Recognition of a HigA antidote protein by a nanobody

A phenylalanine on a loop near the target's amino terminus offers an aromatic ring at the edge of an otherwise largely helical site, where hydrophobic side chains mix with acidic ones. The target is an addiction module antidote protein of the HigA family, from Bacteroidota, and the binder is a nanobody. All structures and outcomes described here are computed predictions, untested by experiment.

Target sequence: MNNLKKSHTFPLIHPGTILKEDVIETRNLTVTSAADYLQISRPMLSNILNGKAAITASMAIRIAAVFGGTASIWVDLQSEYDLRKAEMEFAAHPIEFQSVA

Starting nanobody: DVQLVESGGGLVQAGGSLRVSCAASGRTYLLYRMGWFRQAPGKEREFVAAISLDDGSTYYADSVKGRFTISRDSAKNTVYLQMNSLKPEDTAVYYCAAQITRNKRRAGQAEWYFYWGQGTQVTVSS

Computed backbone of the complex, before any changes:
Amino acid sequence: MNNLKKSHTFPLIHPGTILKEDVIETRNLTVTSAADYLQISRPMLSNILNGKAAITASMAIRIAAVFGGTASIWVDLQSEYDLRKAEMEFAAHPIEFQSVA
Amino acid sequence: DVQLVESGGGLVQAGGSLRVSCAASGRTYLLYRMGWFRQAPGKEREFVAAISLDDGSTYYADSVKGRFTISRDSAKNTVYLQMNSLKPEDTAVYYCAAQITRNKRRAGQAEWYFYWGQGTQVTVSS
């Protein structure tokens, strides 16, 4: 299906991976120096880059201020990741709901 | 990472046609929309056209509607901009760009495009 990508064919990629590979590494920064620019601890940044912590709205603002771009993109990426992860977990352990809408 | 490479720019007489191409490589599965922006000397960058990779929806700036057509070849991860009835005011560097979020309301807003090519020059002489 080349014209339409099914939602389940998109890999689940934590936005920290994009920050690591497409923002930090492309600028030849170490995790330590990037954390210094962002004014956060190295362990906090490392957790984000390895998908162990979310990119919060506060972090999105820091990323945009330091590296350019739009903070809202990071918020959107995190929201899309969180929803897709939850969908996969519910698909693995289905629960029946009664709608009252 | 994603790399976008434009090609097909050049010099063309007014009234002529030109087709520019943008090839995406790398983690192309991240891309939800690809489009074209242009920047003339002394002017701000402006939206030209975009195509959504999920459903094929197209978006055009008013200044190019009816003259430019955006299309894609999903087998080659390539987007094309066919430019007909060219005018001197179409002279600009044309940049390919790509969005990675599914926010459809932002098709024409440059700040919502995460990946950018290096641009290809299009010059329209009278």

Residues are numbered sequentially along each chain, without an antibody scheme. In the starting model, the nanobody's CDR1 loop lies against target Phe10, Pro11 and Ile13 and forms salt bridges to Glu21 and Asp22. Its CDR3 loop covers target residues from Thr70 to Glu80 and also reaches Phe10, Ile18 and Asp22. Each mutant is made from, and compared with, the current lead, the best design up to that point.

Mutant 1. Swapping Asp54 to Ser and Arg102 to Phe reduces predicted binding. In the current lead, binder Asp54 in CDR2 has no consistent contact, while Arg102 in CDR3 rests on target Phe10 and makes a backbone hydrogen bond to Glu80, close to the like charge of target Arg84. The mutant cannot be placed reliably, so the cause is uncertain, but a rigid ring may fit poorly where a flexible chain lay.

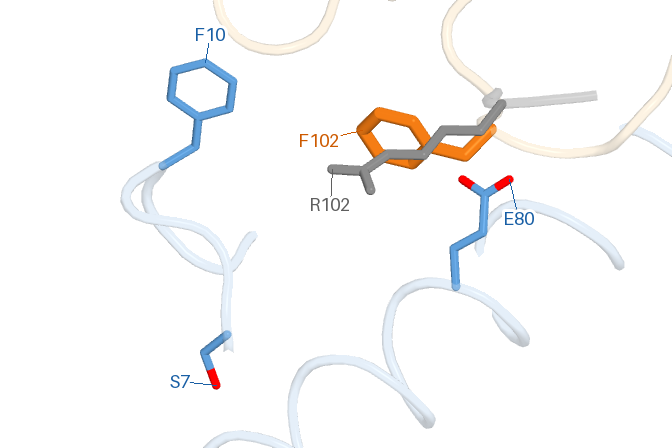
Arg102 to Phe near target Ser7, Phe10 and Glu80, with the old side chain gray, the new one orange and target residues blue. These views use one predicted model apiece and draw its polar contacts as dashes; some don't hold up in repeat predictions, and the text doesn't count them.

Mutant 2. With Ile100 to Phe and Tyr115 to Ser, both in CDR3, the modelled interface deteriorates sharply. Binder Ile100 ordinarily meets target Leu77, and Tyr115 both leans on and hydrogen-bonds to target Asp22. No dependable complex emerges. Serine gives up the ring's broad surface, and phenylalanine may crowd the space at 100; either could be responsible.

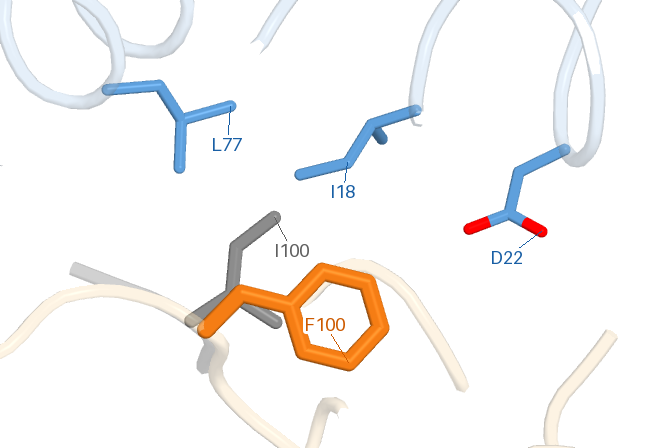
Ile100 to Phe, with target Ile18, Asp22 and Leu77.

Mutant 3. The pairing of Leu31 to Ile and Phe114 to Trp underperforms in silico. Binder Leu31 in CDR1 has no regular partner, whereas Phe114 in CDR3 nestles against target Ile18 and Trp74. The mutant's binding mode is unresolved, although an indole plausibly exceeds the room between these helical residues.

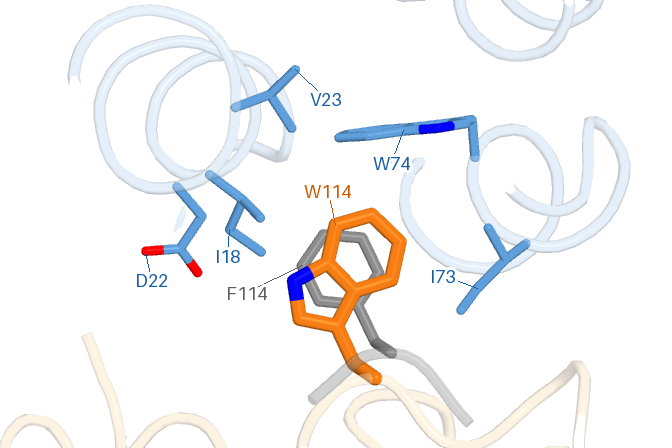
Phe114 to Trp among target Ile18, Val23, Ile73 and Trp74.

Mutant 4. Asn103 to Asp, again with Phe114 to Trp, is expected to reduce affinity. Binder Asn103 only grazes target Asp76, and aspartate would bring a like charge to that spot. The model again finds no trustworthy placement. Suspicion falls on the shared tryptophan, though it is not tested alone.

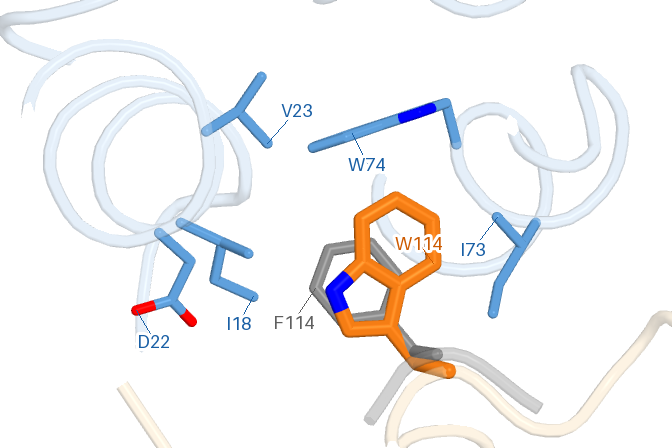
Phe114 to Trp, with target Ile18, Asp22, Val23, Ile73 and Trp74.

Mutant 5. Tyr29 to His and Tyr32 to Phe leave predicted binding essentially unchanged, and the starting design remains the current lead. Of these CDR1 residues, His29 keeps the tyrosine's contact with target Pro11 but loses Ile13. Phe32 sits against target Phe10 as Tyr32 does, suggesting that this contact needs only the ring.

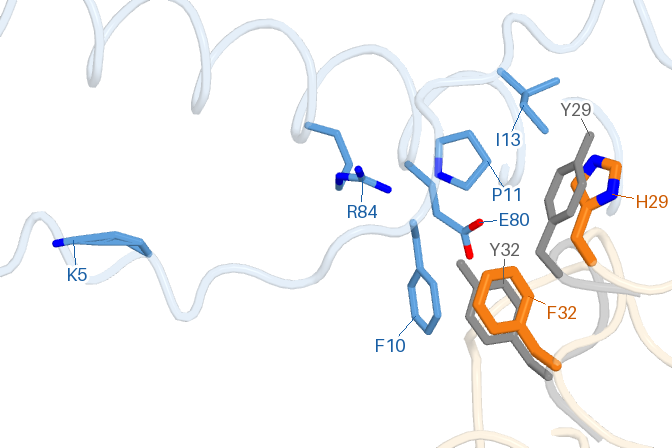
Tyr29 to His and Tyr32 to Phe, near target Phe10, Pro11 and Ile13.

Mutant 6. Glu111 to Asp and Trp112 to His improve the modelled interface, and both CDR3 swaps enter the current lead. Binder position 111 retains its backbone hydrogen bond to target Thr70. Where Trp112 spreads over target Ser72, Ile73 and Asp76, histidine keeps the Ile73 contact and hydrogen-bonds to Ser72. A compact polar ring may better suit this partly polar stretch of helix, although the shorter acid could also contribute.

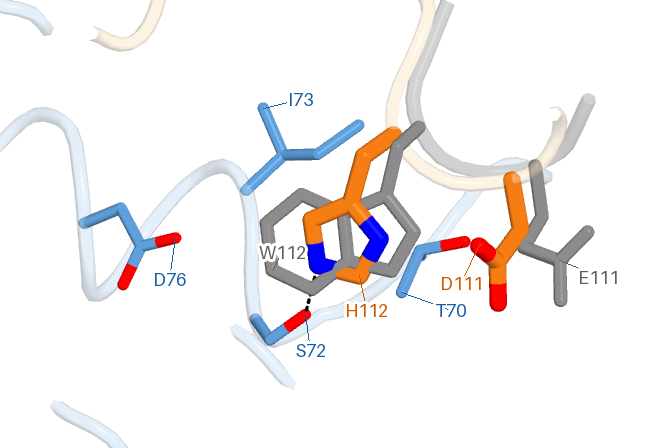
Trp112 to His and Glu111 to Asp, with target Thr70, Ser72, Ile73 and Asp76.

Mutant 7. After Thr101 to Asn and His112 to Tyr, predicted binding is reduced. Binder Thr101 in CDR3 fits against target Asp76 and Leu77. Asparagine instead touches Ile73 and hydrogen-bonds to its backbone and to Asp76, abandoning Leu77. Binder Tyr112 still bonds to target Ser72 but trades Ile73 for Thr70. The added hydrogen bonds may not repay the cost of stripping water from polar groups and rearranging the hydrophobic contacts.

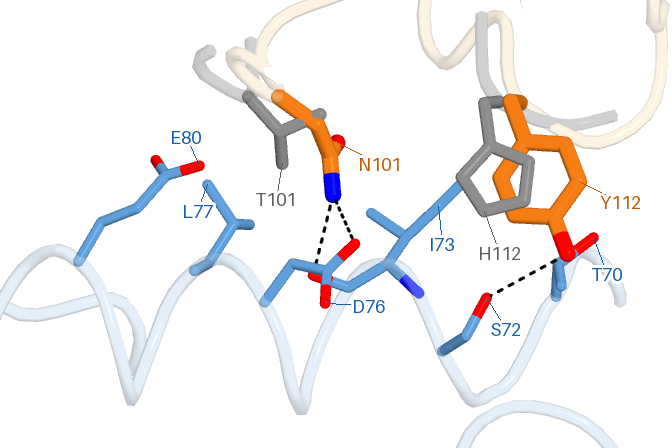
Thr101 to Asn and His112 to Tyr, with target Thr70, Ser72, Ile73, Asp76 and Leu77.

Mutant 8. Combining Arg27 to Lys with Thr101 to His lowers expected affinity. In CDR1, lysine preserves the salt bridges to target Glu21 and Asp22 but lacks arginine's close packing against Glu21. Binder His101 only brushes target Asp76 and Leu77. Looser fit at these positions seems to outweigh a new salt bridge from binder Arg102 to target Glu80.

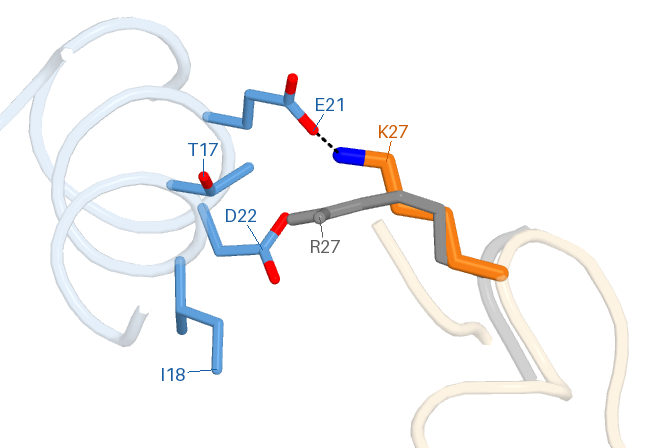
Arg27 to Lys beside target Thr17, Ile18, Glu21 and Asp22.

Mutant 9. Asn103 to Tyr and Asp111 to Leu greatly reduce predicted binding. In the current lead, Asn103 lightly touches target Glu80 and Asp111 has the backbone hydrogen bond to target Thr70. These modest contacts do not explain so large a loss, and the mutant yields no credible pose. A disturbed CDR3 conformation is one possibility.

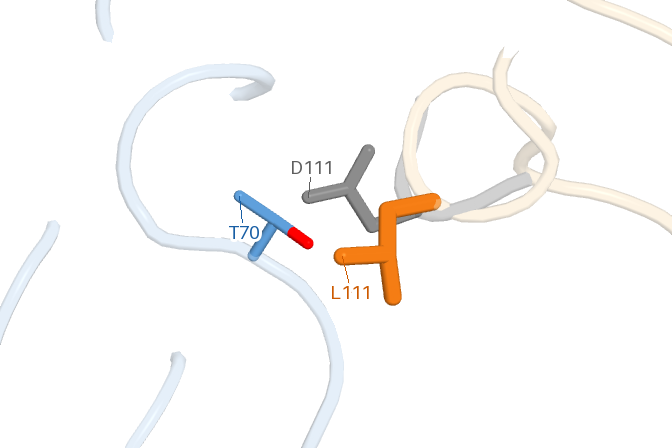
Asp111 to Leu next to target Thr70.

Mutant 10. The design carrying Ile100 to Met and Arg106 to Lys underperforms in silico. Binder Ile100 by now spans target Ile18 and Leu77, but methionine holds only Leu77, and neighboring Thr101 loses its own contact with that leucine. Either residue at CDR3 position 106 scarcely reaches target Asp76. Binder Arg102 gains salt bridges to target Glu80 and Glu87, and binder Tyr32 meets Glu80, apparently without making up for the lost hydrophobic packing.

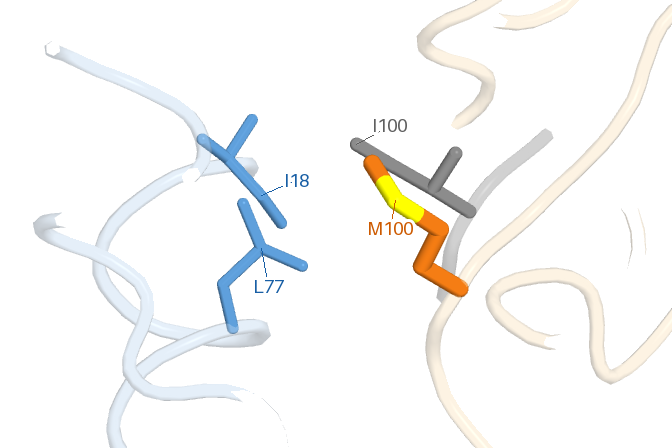
Ile100 to Met, with target Ile18 and Leu77.

Mutant 11. With Arg27 to Tyr and Thr101 to Leu, the modelled interface deteriorates. Binder Tyr27 lies on target Ile13 and Glu21 and hydrogen-bonds to the latter, but cannot form arginine's salt bridges. Leu101 adds target Ile73 to threonine's partners. The whole nanobody shifts: its gains include a salt bridge from Arg105 to target Asp76, while Ile100 leaves target Ile18 and Arg102 leaves target Glu80. Lost charge pairing, extra bulk or both may drive the move.

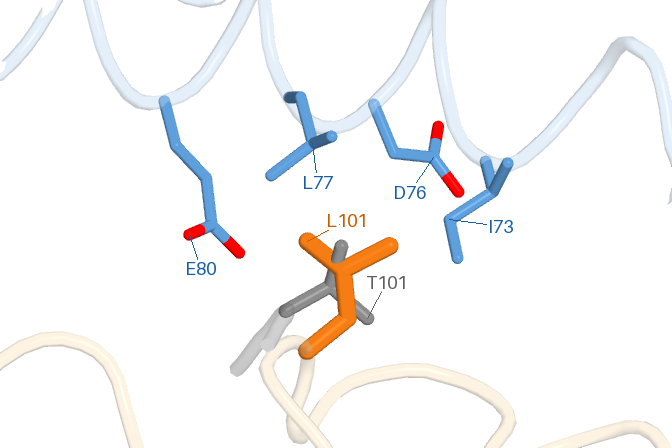
Thr101 to Leu near target Ile73, Asp76, Leu77 and Glu80.

Mutant 12. Arg102 to Asn together with Tyr115 to Met is expected to reduce affinity severely. No reliable complex is available to inspect. Asparagine may be too short to lie along target Glu80 as arginine does, and methionine removes the ring that covers target Asp22. As in mutant 2, a large loss accompanies a nonaromatic residue at binder position 115.

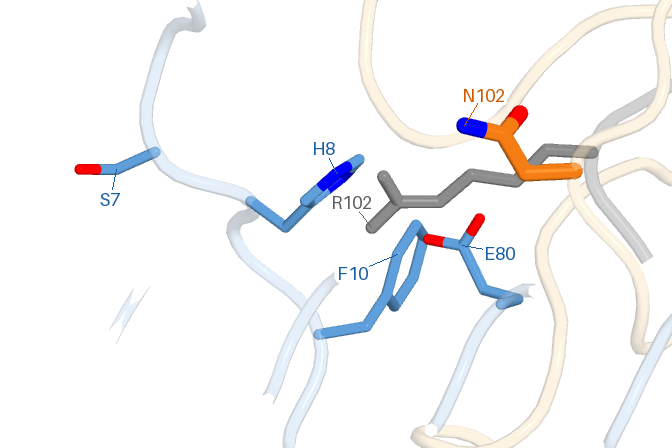
Arg102 to Asn, with target Ser7, His8, Phe10 and Glu80.

Mutant 13. Thr101 to Ile and Phe114 to Pro cause a steep fall in predicted binding. In the current lead, Phe114 fills a hydrophobic patch formed by target Ile18, Ile73 and Trp74. Proline removes the aromatic ring and constrains the backbone, while isoleucine replaces threonine's hydroxyl with hydrocarbon beside target Asp76. With the mutant's position undetermined, both remain plausible causes.

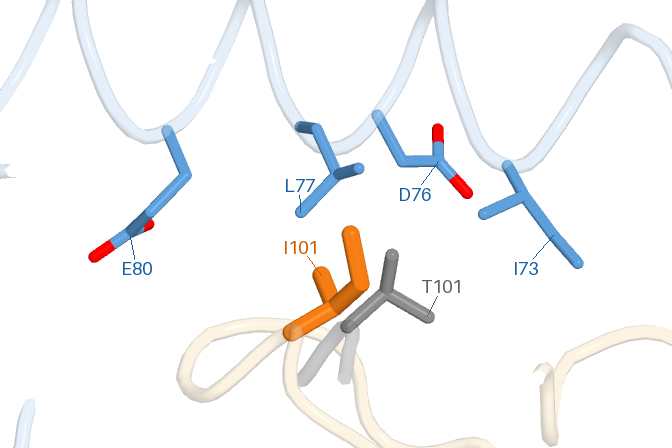
Thr101 to Ile beside target Ile73, Asp76, Leu77 and Glu80.

Mutant 14. The pairing of Leu31 to Val and Arg102 to Met outperforms in silico and becomes the current lead. Binder Val31 makes only glancing contact with target Phe10. Met102 keeps the packing and backbone hydrogen bond at target Glu80 and now rests against target Arg84, which also gains a hydrogen bond to binder Tyr32. Methionine probably relieves charge repulsion while retaining a long, flexible chain, which neither phenylalanine nor asparagine supplies.

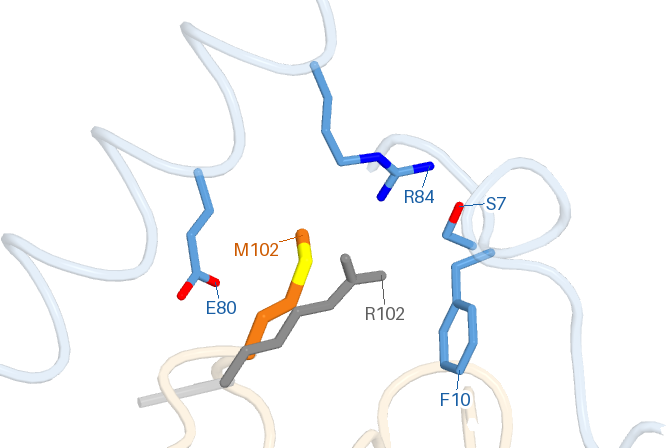
Arg102 to Met, with target Ser7, Phe10, Glu80 and Arg84.

Mutant 15. Leu30 to Ile, Ala107 to Ile and Tyr115 to Phe are together expected to enhance affinity, and all are carried forward. Ile30 in CDR1 covers target Ile13 and Ile18 as leucine does, and CDR3 position 107 still has no stable partner. Binder Phe115 stays against target Asp22 without the hydrogen bond, implying that the hydroxyl is dispensable. Framework Asp1 of the binder picks up target Thr26, while Ile100 loses target Ile18. These contacts offer no clear reason for the gain.

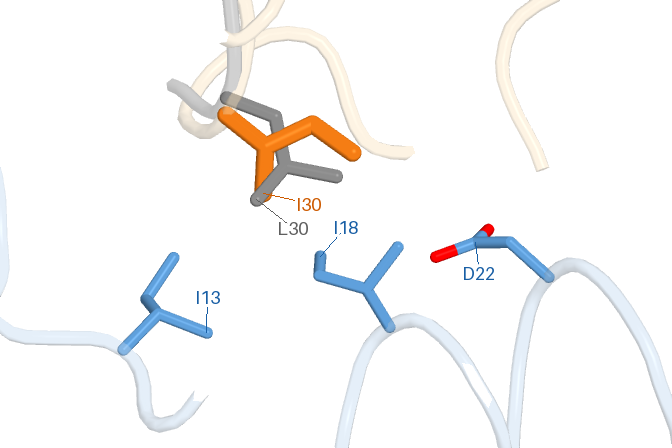
Leu30 to Ile near target Ile13, Ile18 and Asp22.

Mutant 16. Swapping Asn103 to Val and Asp111 to Asn reduces predicted binding. Binder Asn103 now has a backbone hydrogen bond to target Glu80, which valine exchanges for nonpolar contact with charged Asp76. Asn111 maintains the bond to target Thr70, but binder Phe114 slips off target Ile18. Either swap may subtly reshape CDR3.

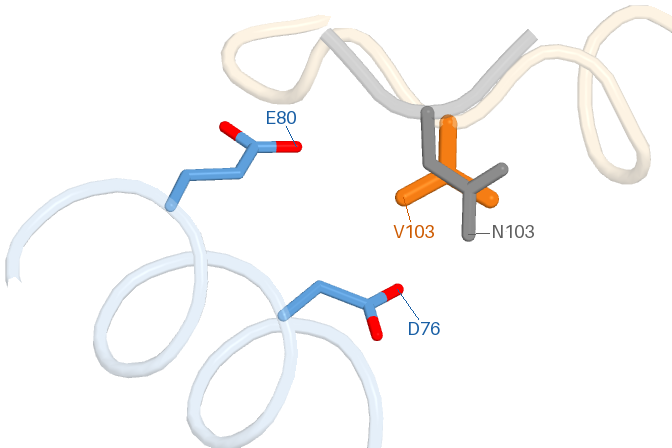
Asn103 to Val, with target Asp76 and Glu80.

Mutant 17. With Tyr32 to Phe and Asp54 to His, predicted binding is improved, and both swaps are kept. Binder Phe32 remains on target Phe10 but gives up the hydrogen bond to Arg84. Binder Asp54 has come to lie against Phe10; histidine meets target Thr9 instead, and binder Met102 gains contact with Phe10. Replacing a carboxylate beside that ring with a nonpolar neighbor may be the benefit. Mutant 5, where Phe32 accompanies no change, hints at a larger role for His54 without proving it.

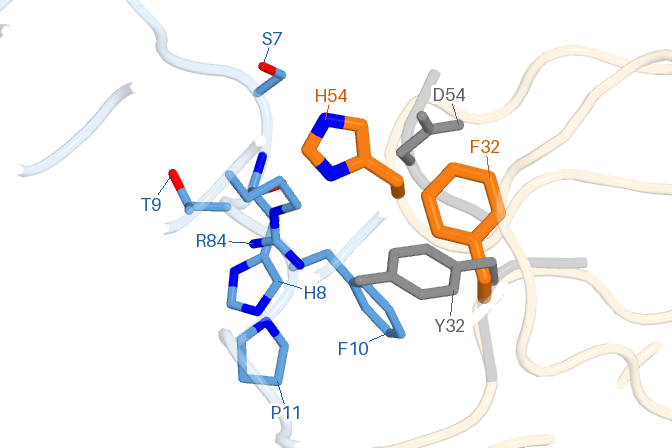
Asp54 to His and Tyr32 to Phe, with target Thr9, Phe10, Pro11 and Arg84.

Mutant 17 is the best design overall, far outperforming the start in silico with a confidently modelled interface. It carries Leu30 to Ile, Leu31 to Val, Tyr32 to Phe, Asp54 to His, Arg102 to Met, Ala107 to Ile, Glu111 to Asp, Trp112 to His and Tyr115 to Phe.

Final nanobody: DVQLVESGGGLVQAGGSLRVSCAASGRTYIVFRMGWFRQAPGKEREFVAAISLHDGSTYYADSVKGRFTISRDSAKNTVYLQMNSLKPEDTAVYYCAAQITMNKRRIGQADHYFFWGQGTQVTVSS

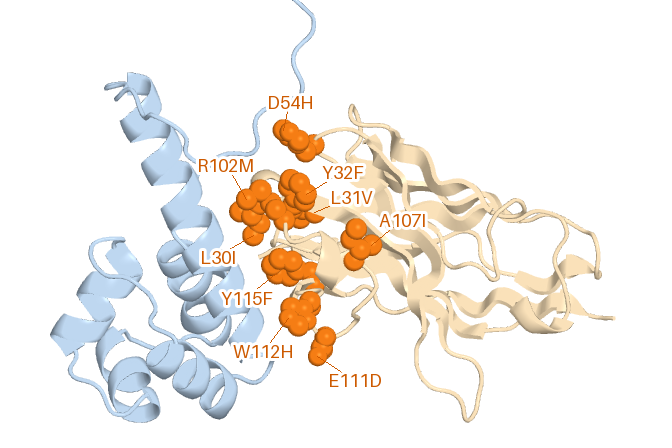
The final complex, with the target pale blue, the binder pale orange and side chains that differ from the start as orange spheres.

Because every mutant combines swaps, preferences at single positions are inferences. The predictions favor a closely fitted hydrophobic center: binder Phe114 against target Ile18, Val23, Ile73 and Trp74, binder Ile30 over target Ile13 and Ile18, and binder Ile100 and the small Thr101 on target Leu77. For target Phe10, they favor the binder's nonpolar Phe32 and flexible, uncharged Met102, with His54 beside target Thr9. Around this center, they favor binder Arg27 paired with target Glu21 and Asp22, an aromatic ring at 115 over Asp22, and binder His112 bonded to target Ser72. Binder Asn103 and Asp111 add backbone hydrogen bonds to target Glu80 and Thr70.

The same predictions argue against a positive charge beside target Arg84, a larger residue at binder position 101, replacement of Ile100 or Phe114, and loss of the ring at 115. On this target they favor keeping a snug fit over adding hydrogen bonds or salt bridges at its expense.